Side-chain replacements in an antibody Fv against a bacterial KTSC domain-containing protein

The site considered here, on a bacterial KTSC domain-containing protein, poses a problem of mixed chemistry. A binder must accommodate both a largely polar loop with exposed backbone groups and a helical surface where acidic, basic and aromatic side chains lie close together. All structures and binding effects described are computed rather than measured.

Target sequence: MRNDSPIQPYLNLNGDSGVRGYAIGPQAIAVEFADGSVYLYTADSAGAEAIARMHELAREGRGLNTYINRYVRDAYAERLR

Starting Fv: VH: QVQLQESGPGLVKPSETLSLTCTVSGFSLSTLGVHWVRQAPGKGLEWLGVINSSGNSGYNTPFTSRLTISVDTSKNQFSLKLSSVTAADTAVYYCARLPSEKGDHWGQGTLVTVSS VL: EIVLTQSPDFQSVTPKEKVTITCRASQSILDFIHWYQQKPDQSPKLLIKHDTELDSGIPSRFSGSGSGTDFTLTINSLEAEDAATYYCQQDYRLPETFGQGTKLEIK

Here is the predicted structure of the unmutated complex.
Amino acid sequence: MRNDSPIQPYLNLNGDSGVRGYAIGPQAIAVEFADGSVYLYTADSAGAEAIARMHELAREGRGLNTYINRYVRDAYAERLR
Amino acid sequence: QVQLQESGPGLVKPSETLSLTCTVSGFSLSTLGVHWVRQAPGKGLEWLGVINSSGNSGYNTPFTSRLTISVDTSKNQFSLKLSSVTAADTAVYYCARLPSEKGDHWGQGTLVTVSS
Amino acid sequence: EIVLTQSPDFQSVTPKEKVTITCRASQSILDFIHWYQQKPDQSPKLLIKHDTELDSGIPSRFSGSGSGTDFTLTINSLEAEDAATYYCQQDYRLPETFGQGTKLEIK
């Protein structure tokens, strides 16, 4: 199933994240960055544990960009924008 | 340069509300997140909560019923209110930006004593 | 809530010696750990962010290591100005938490 959920705002509790928004889907997450780019991460591309962690961080509104940069890096399935 | 300064009454009576203000300068408030941390005399650091300039907030669990953190962007001010205080709430209260790309920034702290 | 437990609570040390302070997390926090120094009557000051990244202006005698749940702050050649209380902090999950602190005194 493609992740076609609407992008919702990332809370950005610390106020300095490069993540602007996200859309959570089954075994997947689309992440919108401050430059307007959107990347799809899936369990196949990043691993199921990484996706579960990204879901938690996205909902909490902090740590998502740091986690991507340090543990996921370029393991996206597709650049959507 | 980013600067944070806490202000408020140094003495609060038991059962009343402790109110503090953090004034921020040298930074754009469009994305600023401010943390509140306290330290009881001779004790360690205790995280209370965080709020950003959009009003999104997170609180330490024991404080969810008594603590309100707020922001007034027109004044570059963040506020903390802690209701129903007791002697256990006596502490130095800090506002801070905790680790980011640019390190950390802390206010100098303000001691609040809860005493009758 | 993630509990951070530091060890030791207190240590009296001689200048030039190597000092290690440990911080154990109650669950994995990956490398979302930060170390602070606090001198008497002063605000805390960041030393190391994200386990190993020395903050700007911090002397190279400070270093961090570890991963997951077990972390160490090392001062390789202690100086007199390093007498302070040291805290670890995690920001992996809300609520953020600090360790209870480690006080270093110089003999």

Binder residues are marked HC (heavy chain) or LC (light chain), and numbering is sequential along each chain. Initially the HC meets the target loop from Leu11 to Asp16, while the LC covers target residues between Arg53 and Tyr71. Each candidate is made from the best design so far, called the template, and compared with it.

As a result of LC R93N/E96Y, predicted affinity increases. LC Arg93 forms a salt bridge with target Glu56 but lies near the like-charged target Arg53; asparagine exchanges both interactions for a hydrogen bond to Arg53. Also in CDR-L3, LC Tyr96 rests against target Arg62, which the glutamate only grazes. Either replacement could account for the gain, and both enter the template.

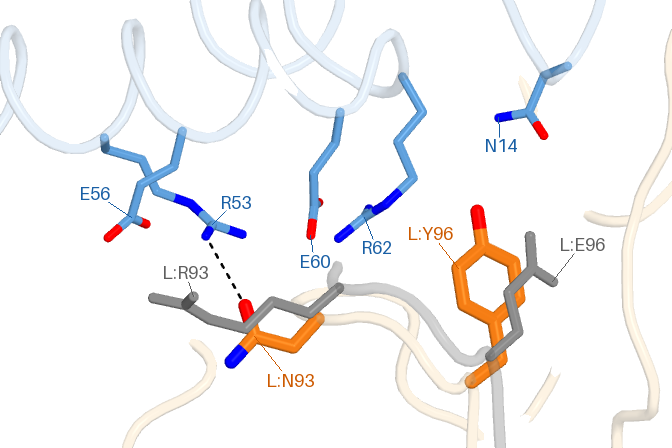
LC R93N/E96Y near target Arg53, Glu56 and Arg62, with old side chains gray, new ones orange and target residues blue. Dashes in these pictures mark polar contacts in a single prediction; only those that persist from model to model count as bonds in the text.

HC N56W/E101Y, when placed in the template, shifts predicted binding very unfavorably. In the template, HC Asn56 hydrogen-bonds to the backbone of target Leu11, and HC Glu101 lies against target Ser17 and Asn65, hydrogen-bonding to the latter. The candidate cannot be placed reliably on the target. Large rings may fit these polar contacts poorly, and neither is kept.

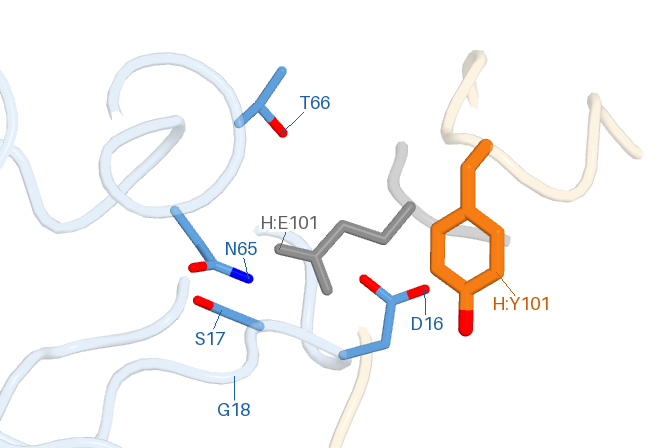
HC E101Y laid onto the template's pose, near target Asp16, Ser17 and Asn65.

In the HC G58A/K102R candidate, modelled recognition of the target is better. HC Ala58 in CDR-H2 brushes target Leu13, where glycine has no steady contact. HC Arg102 in CDR-H3 only skims target Asp16, whereas the lysine has both packing and a backbone hydrogen bond there. These contacts do not explain the improvement, but both replacements are carried forward.

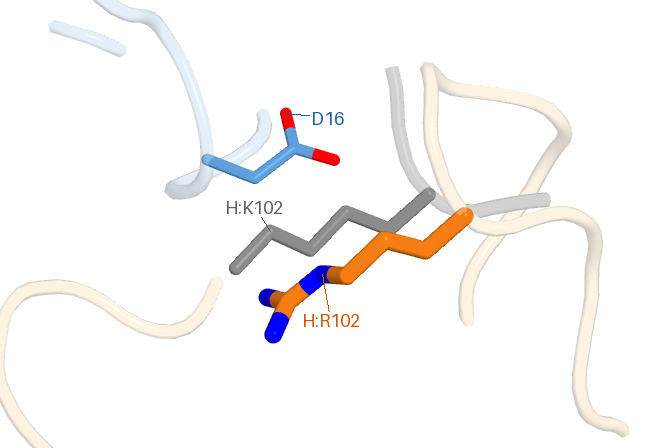
HC K102R beside target Asp16.

Carrying LC F32L/E53Y, the computed complex appears less stable than that of the template. LC Phe32 lies against target Thr66, Tyr67 and Tyr71, a surface the smaller leucine hardly reaches. LC Glu53 pairs with target Arg70, and neutral tyrosine leaves only a glancing contact. Lost packing and lost charge pairing may both contribute, and the template stands.

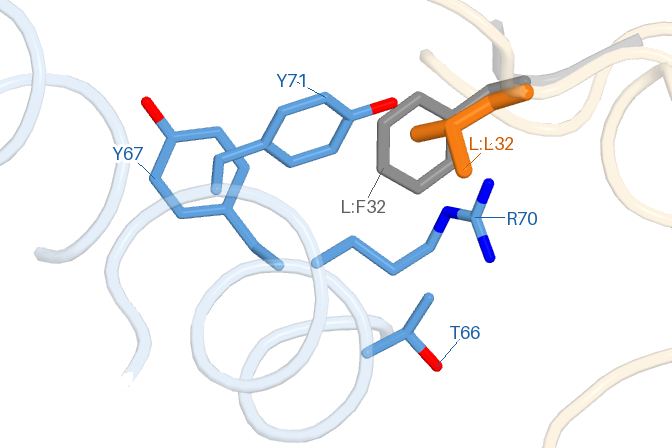
LC F32L with target Thr66, Tyr67, Arg70 and Tyr71.

As a result of LC Y92K/L94H, predicted affinity decreases sharply. In the template, LC Tyr92 leans on target Arg53 and has backbone hydrogen bonds with it and target Arg62, against which LC Leu94 rests. No dependable arrangement emerges for the candidate, so repulsion between lysine and these arginines is only a conjecture. The pair is set aside.

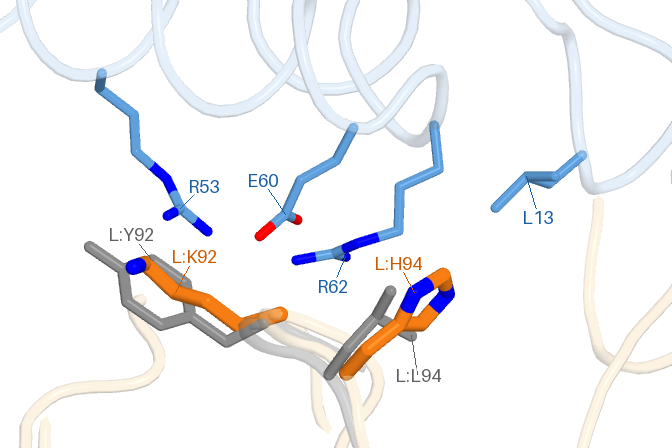
LC Y92K/L94H laid onto the template's pose, near target Arg53, Glu60 and Arg62.

LC N93R, when placed in the template, shifts predicted binding very favorably. The restored arginine gives up the hydrogen bond to target Arg53 and regains the salt bridge to target Glu56, while LC Leu94 recovers packing and a backbone hydrogen bond with target Glu60. These gains apparently outweigh the nearby like charge, which suggests that the earlier benefit of LC R93N/E96Y comes from the tyrosine. LC Arg93 is retained.

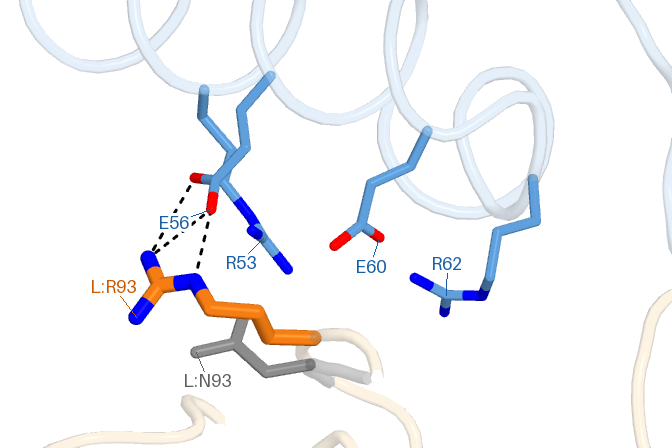
LC N93R among target Arg53, Glu56, Glu60 and Arg62.

In the HC E101N/LC D31W candidate, modelled recognition is far poorer. The template's HC Glu101 engages target Asp16 and Asn65, while LC Asp31 forms a salt bridge with target Arg70 and a hydrogen bond with target Tyr71. Tryptophan cannot supply that charge, although the candidate's position is too uncertain to show what either new residue does. Neither is adopted.

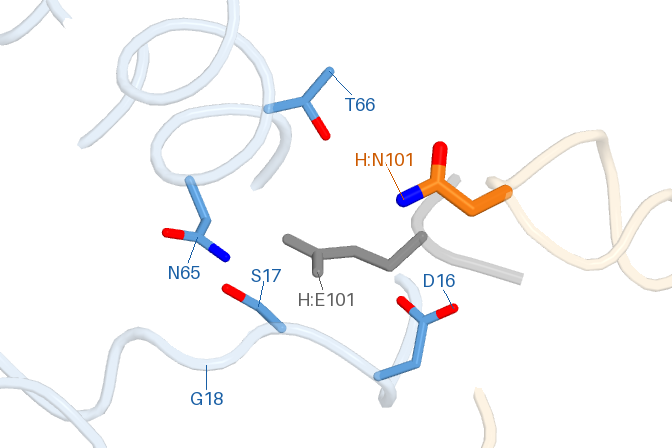
HC E101N laid onto the template's pose, near target Asp16, Ser17 and Asn65.

Carrying LC D31L/H50W, the computed complex appears much less stable. LC Leu31 touches target Arg70 and Tyr71 without the aspartate's polar bonds, and LC Trp50 adds target Thr66 to the histidine's contact with Arg70. HC Glu101 and Arg102 also lose backbone hydrogen bonds to target Asp16. Added packing seems a poor substitute for these interactions, and the template is unchanged.

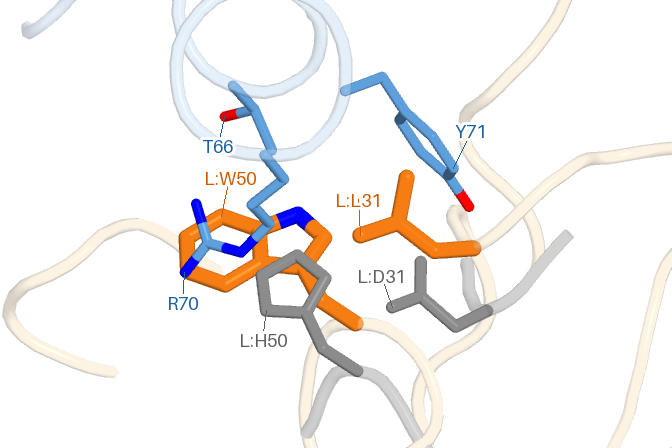
LC D31L/H50W with target Thr66, Arg70 and Tyr71.

As a result of HC S100N/LC D91Y, expected affinity falls steeply. HC Asn100 keeps the serine's hydrogen bond to target Asp16 but not its packing against target Asn14, and LC Tyr91 preserves a backbone hydrogen bond with target Arg62. HC Glu101 and Arg102 lose their backbone bonds to Asp16, perhaps because added bulk displaces CDR-H3. The candidate is dropped.

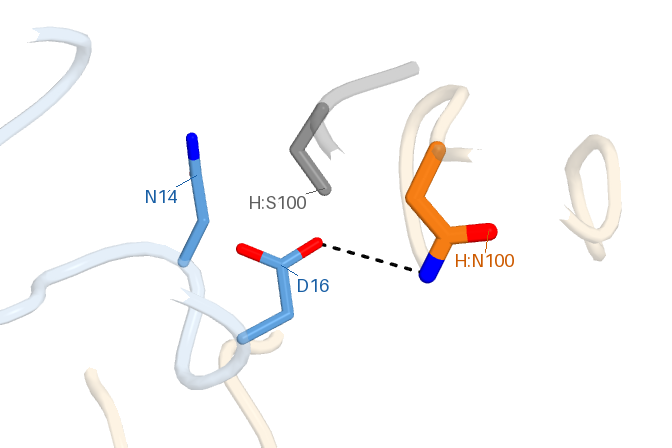
HC S100N beside target Asn14 and Asp16.

LC D91G, placed alone in the template, shifts predicted binding very unfavorably and is not kept. The backbone hydrogen bond with target Arg62 survives, and other LC residues gain helical contacts. However, LC Tyr92 loses its backbone bond with target Arg53, and HC Arg102 its packing against target Asp16. The aspartate may support the surrounding loops in a way that neither glycine nor tyrosine can.

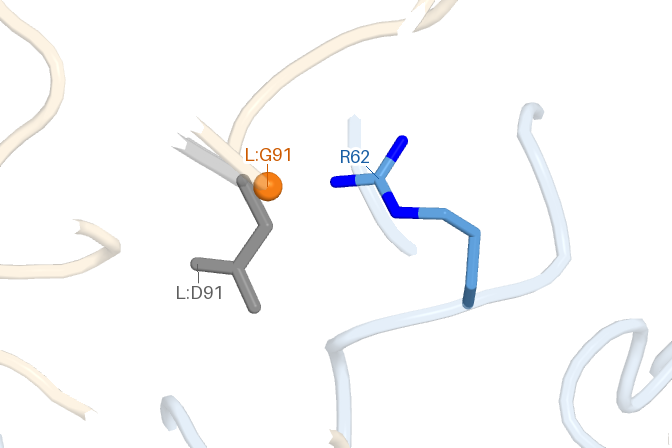
LC D91G beside target Arg62.

In the HC L32H candidate, modelled recognition is much poorer. Leucine and histidine alike make only marginal contact with target Asn14 and Gly15 from CDR-H1, and elsewhere HC Glu101 ceases to pack against target Asp16. The contacts do not account for so large an effect. Leucine stays.

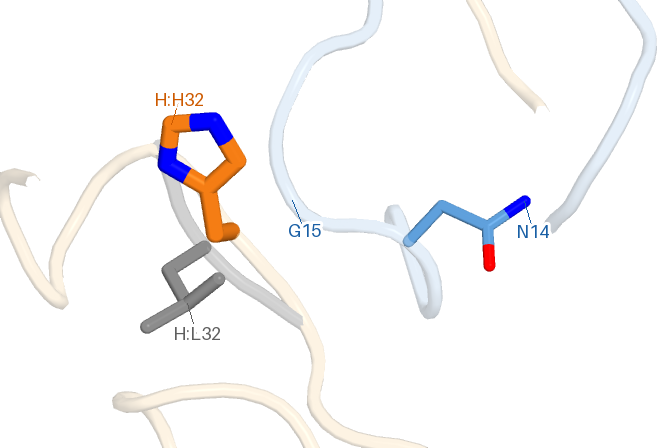
HC L32H beside target Asn14 and Gly15.

Carrying HC R97H/LC R93Y, the computed complex appears far less stable. HC Arg97 forms a salt bridge with target Asp16, whereas histidine finds no lasting partner. LC Tyr93 lies against target Arg53 but forfeits the salt bridge with target Glu56. Lost charge pairing at either site could be responsible, and both arginines remain in the template.

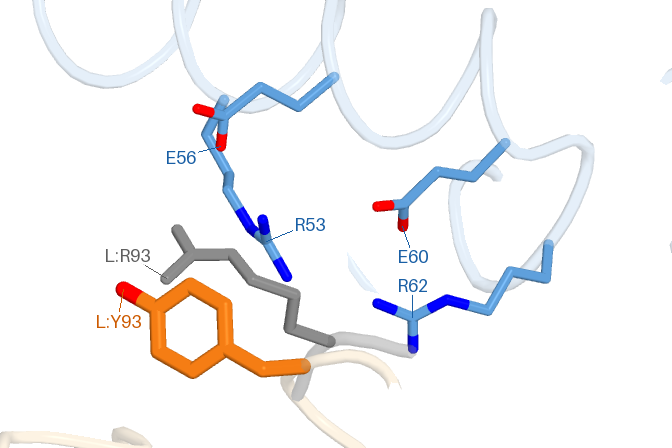
LC R93Y among target Arg53, Glu56, Glu60 and Arg62.

As a result of HC G33H/LC D31Y, predicted affinity decreases greatly, and no trustworthy binding geometry is obtained. The template's HC Gly33 hydrogen-bonds to target Asn14, backbone to backbone, an approach that a side chain might obstruct. Tyrosine also removes the charge with which LC Asp31 meets target Arg70. Both replacements are discarded.

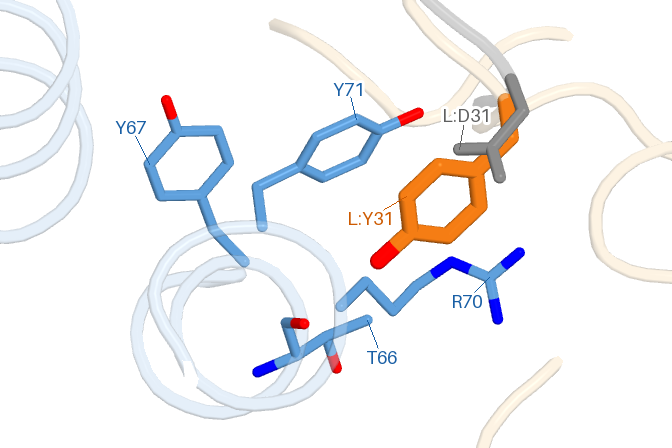
LC D31Y laid onto the template's pose, near target Arg70 and Tyr71.

HC A58G/LC L30D, when placed in the template, shifts predicted binding very unfavorably. Glycine removes the light contact with target Leu13. LC Asp30 still meets target Tyr71, but a carboxylate probably suits that ring less well than leucine does. Some CDR-H3 contacts with target Asp16 also lapse, and the template is retained.

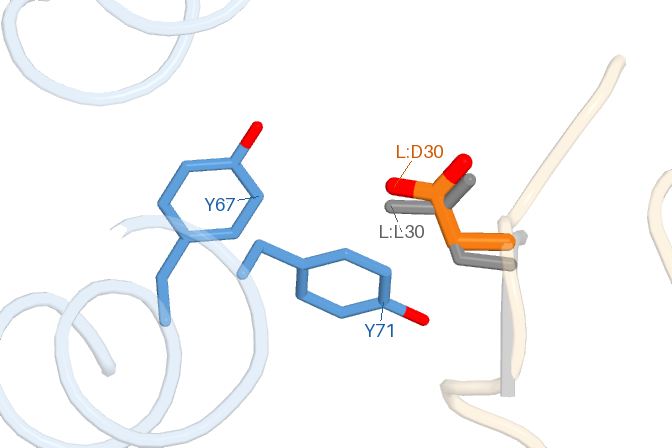
LC L30D beside target Tyr67 and Tyr71.

In the HC V50L/LC L30F candidate, modelled recognition is far poorer. In the template, HC Val50 rests on target Leu13 and LC Leu30 on target Tyr71. Both replacements are nonpolar but larger, so crowding is plausible, though the candidate has no reliable placement in which to check this. Neither is carried forward.

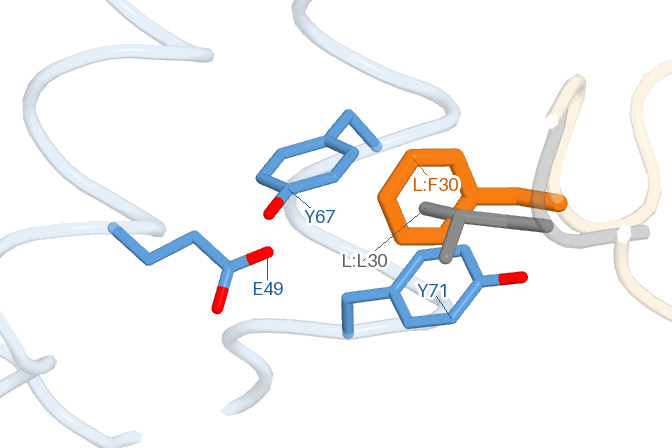
LC L30F laid onto the template's pose, near target Glu49, Tyr67 and Tyr71.

The best design overall is the template reached with LC N93R. It differs from the start by HC G58A/K102R and LC E96Y, and is predicted to bind far better, with a confidently modelled interface.

Final Fv: VH: QVQLQESGPGLVKPSETLSLTCTVSGFSLSTLGVHWVRQAPGKGLEWLGVINSSGNSAYNTPFTSRLTISVDTSKNQFSLKLSSVTAADTAVYYCARLPSERGDHWGQGTLVTVSS VL: EIVLTQSPDFQSVTPKEKVTITCRASQSILDFIHWYQQKPDQSPKLLIKHDTELDSGIPSRFSGSGSGTDFTLTINSLEAEDAATYYCQQDYRLPYTFGQGTKLEIK

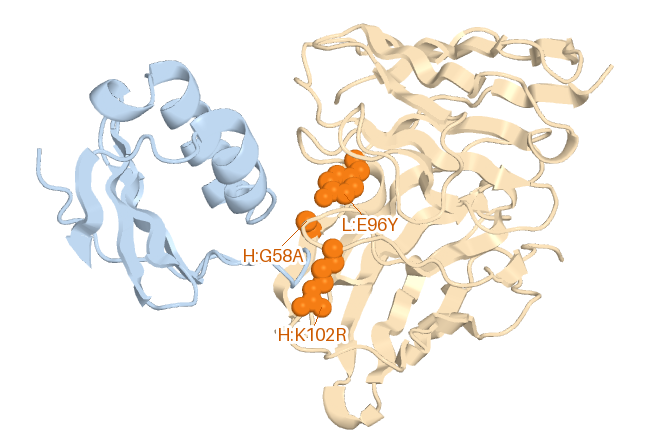
The final complex, with the target pale blue, the binder pale orange and side chains that differ from the start as orange spheres.

Along the target loop, the predictions favor a close, mostly polar fit. HC Asn52 and Asn56 bond to its backbone, HC Gly33 and His35 hold target Asn14, and compact HC Val50 meets target Leu13. Target Asp16 takes a positive partner in HC Arg97, supported by HC Ser100, Glu101 and Arg102.

On the helical side, they favor complementary charge beside nonpolar packing. The clearest case is LC Arg93 opposite target Glu56. Paired replacements also support acidic LC Asp31 and Glu53 around target Arg70, LC Leu30 and Phe32 against target Tyr71, and LC Tyr92, Leu94 and Tyr96 over target Arg53 and Arg62. The predictions disfavor trading salt bridges for hydrophobic bulk or enlarging side chains already in close contact. They also argue for preserving HC Leu32 and LC Asp91, whose single replacements are costly even though their side chains show little direct contact with the target.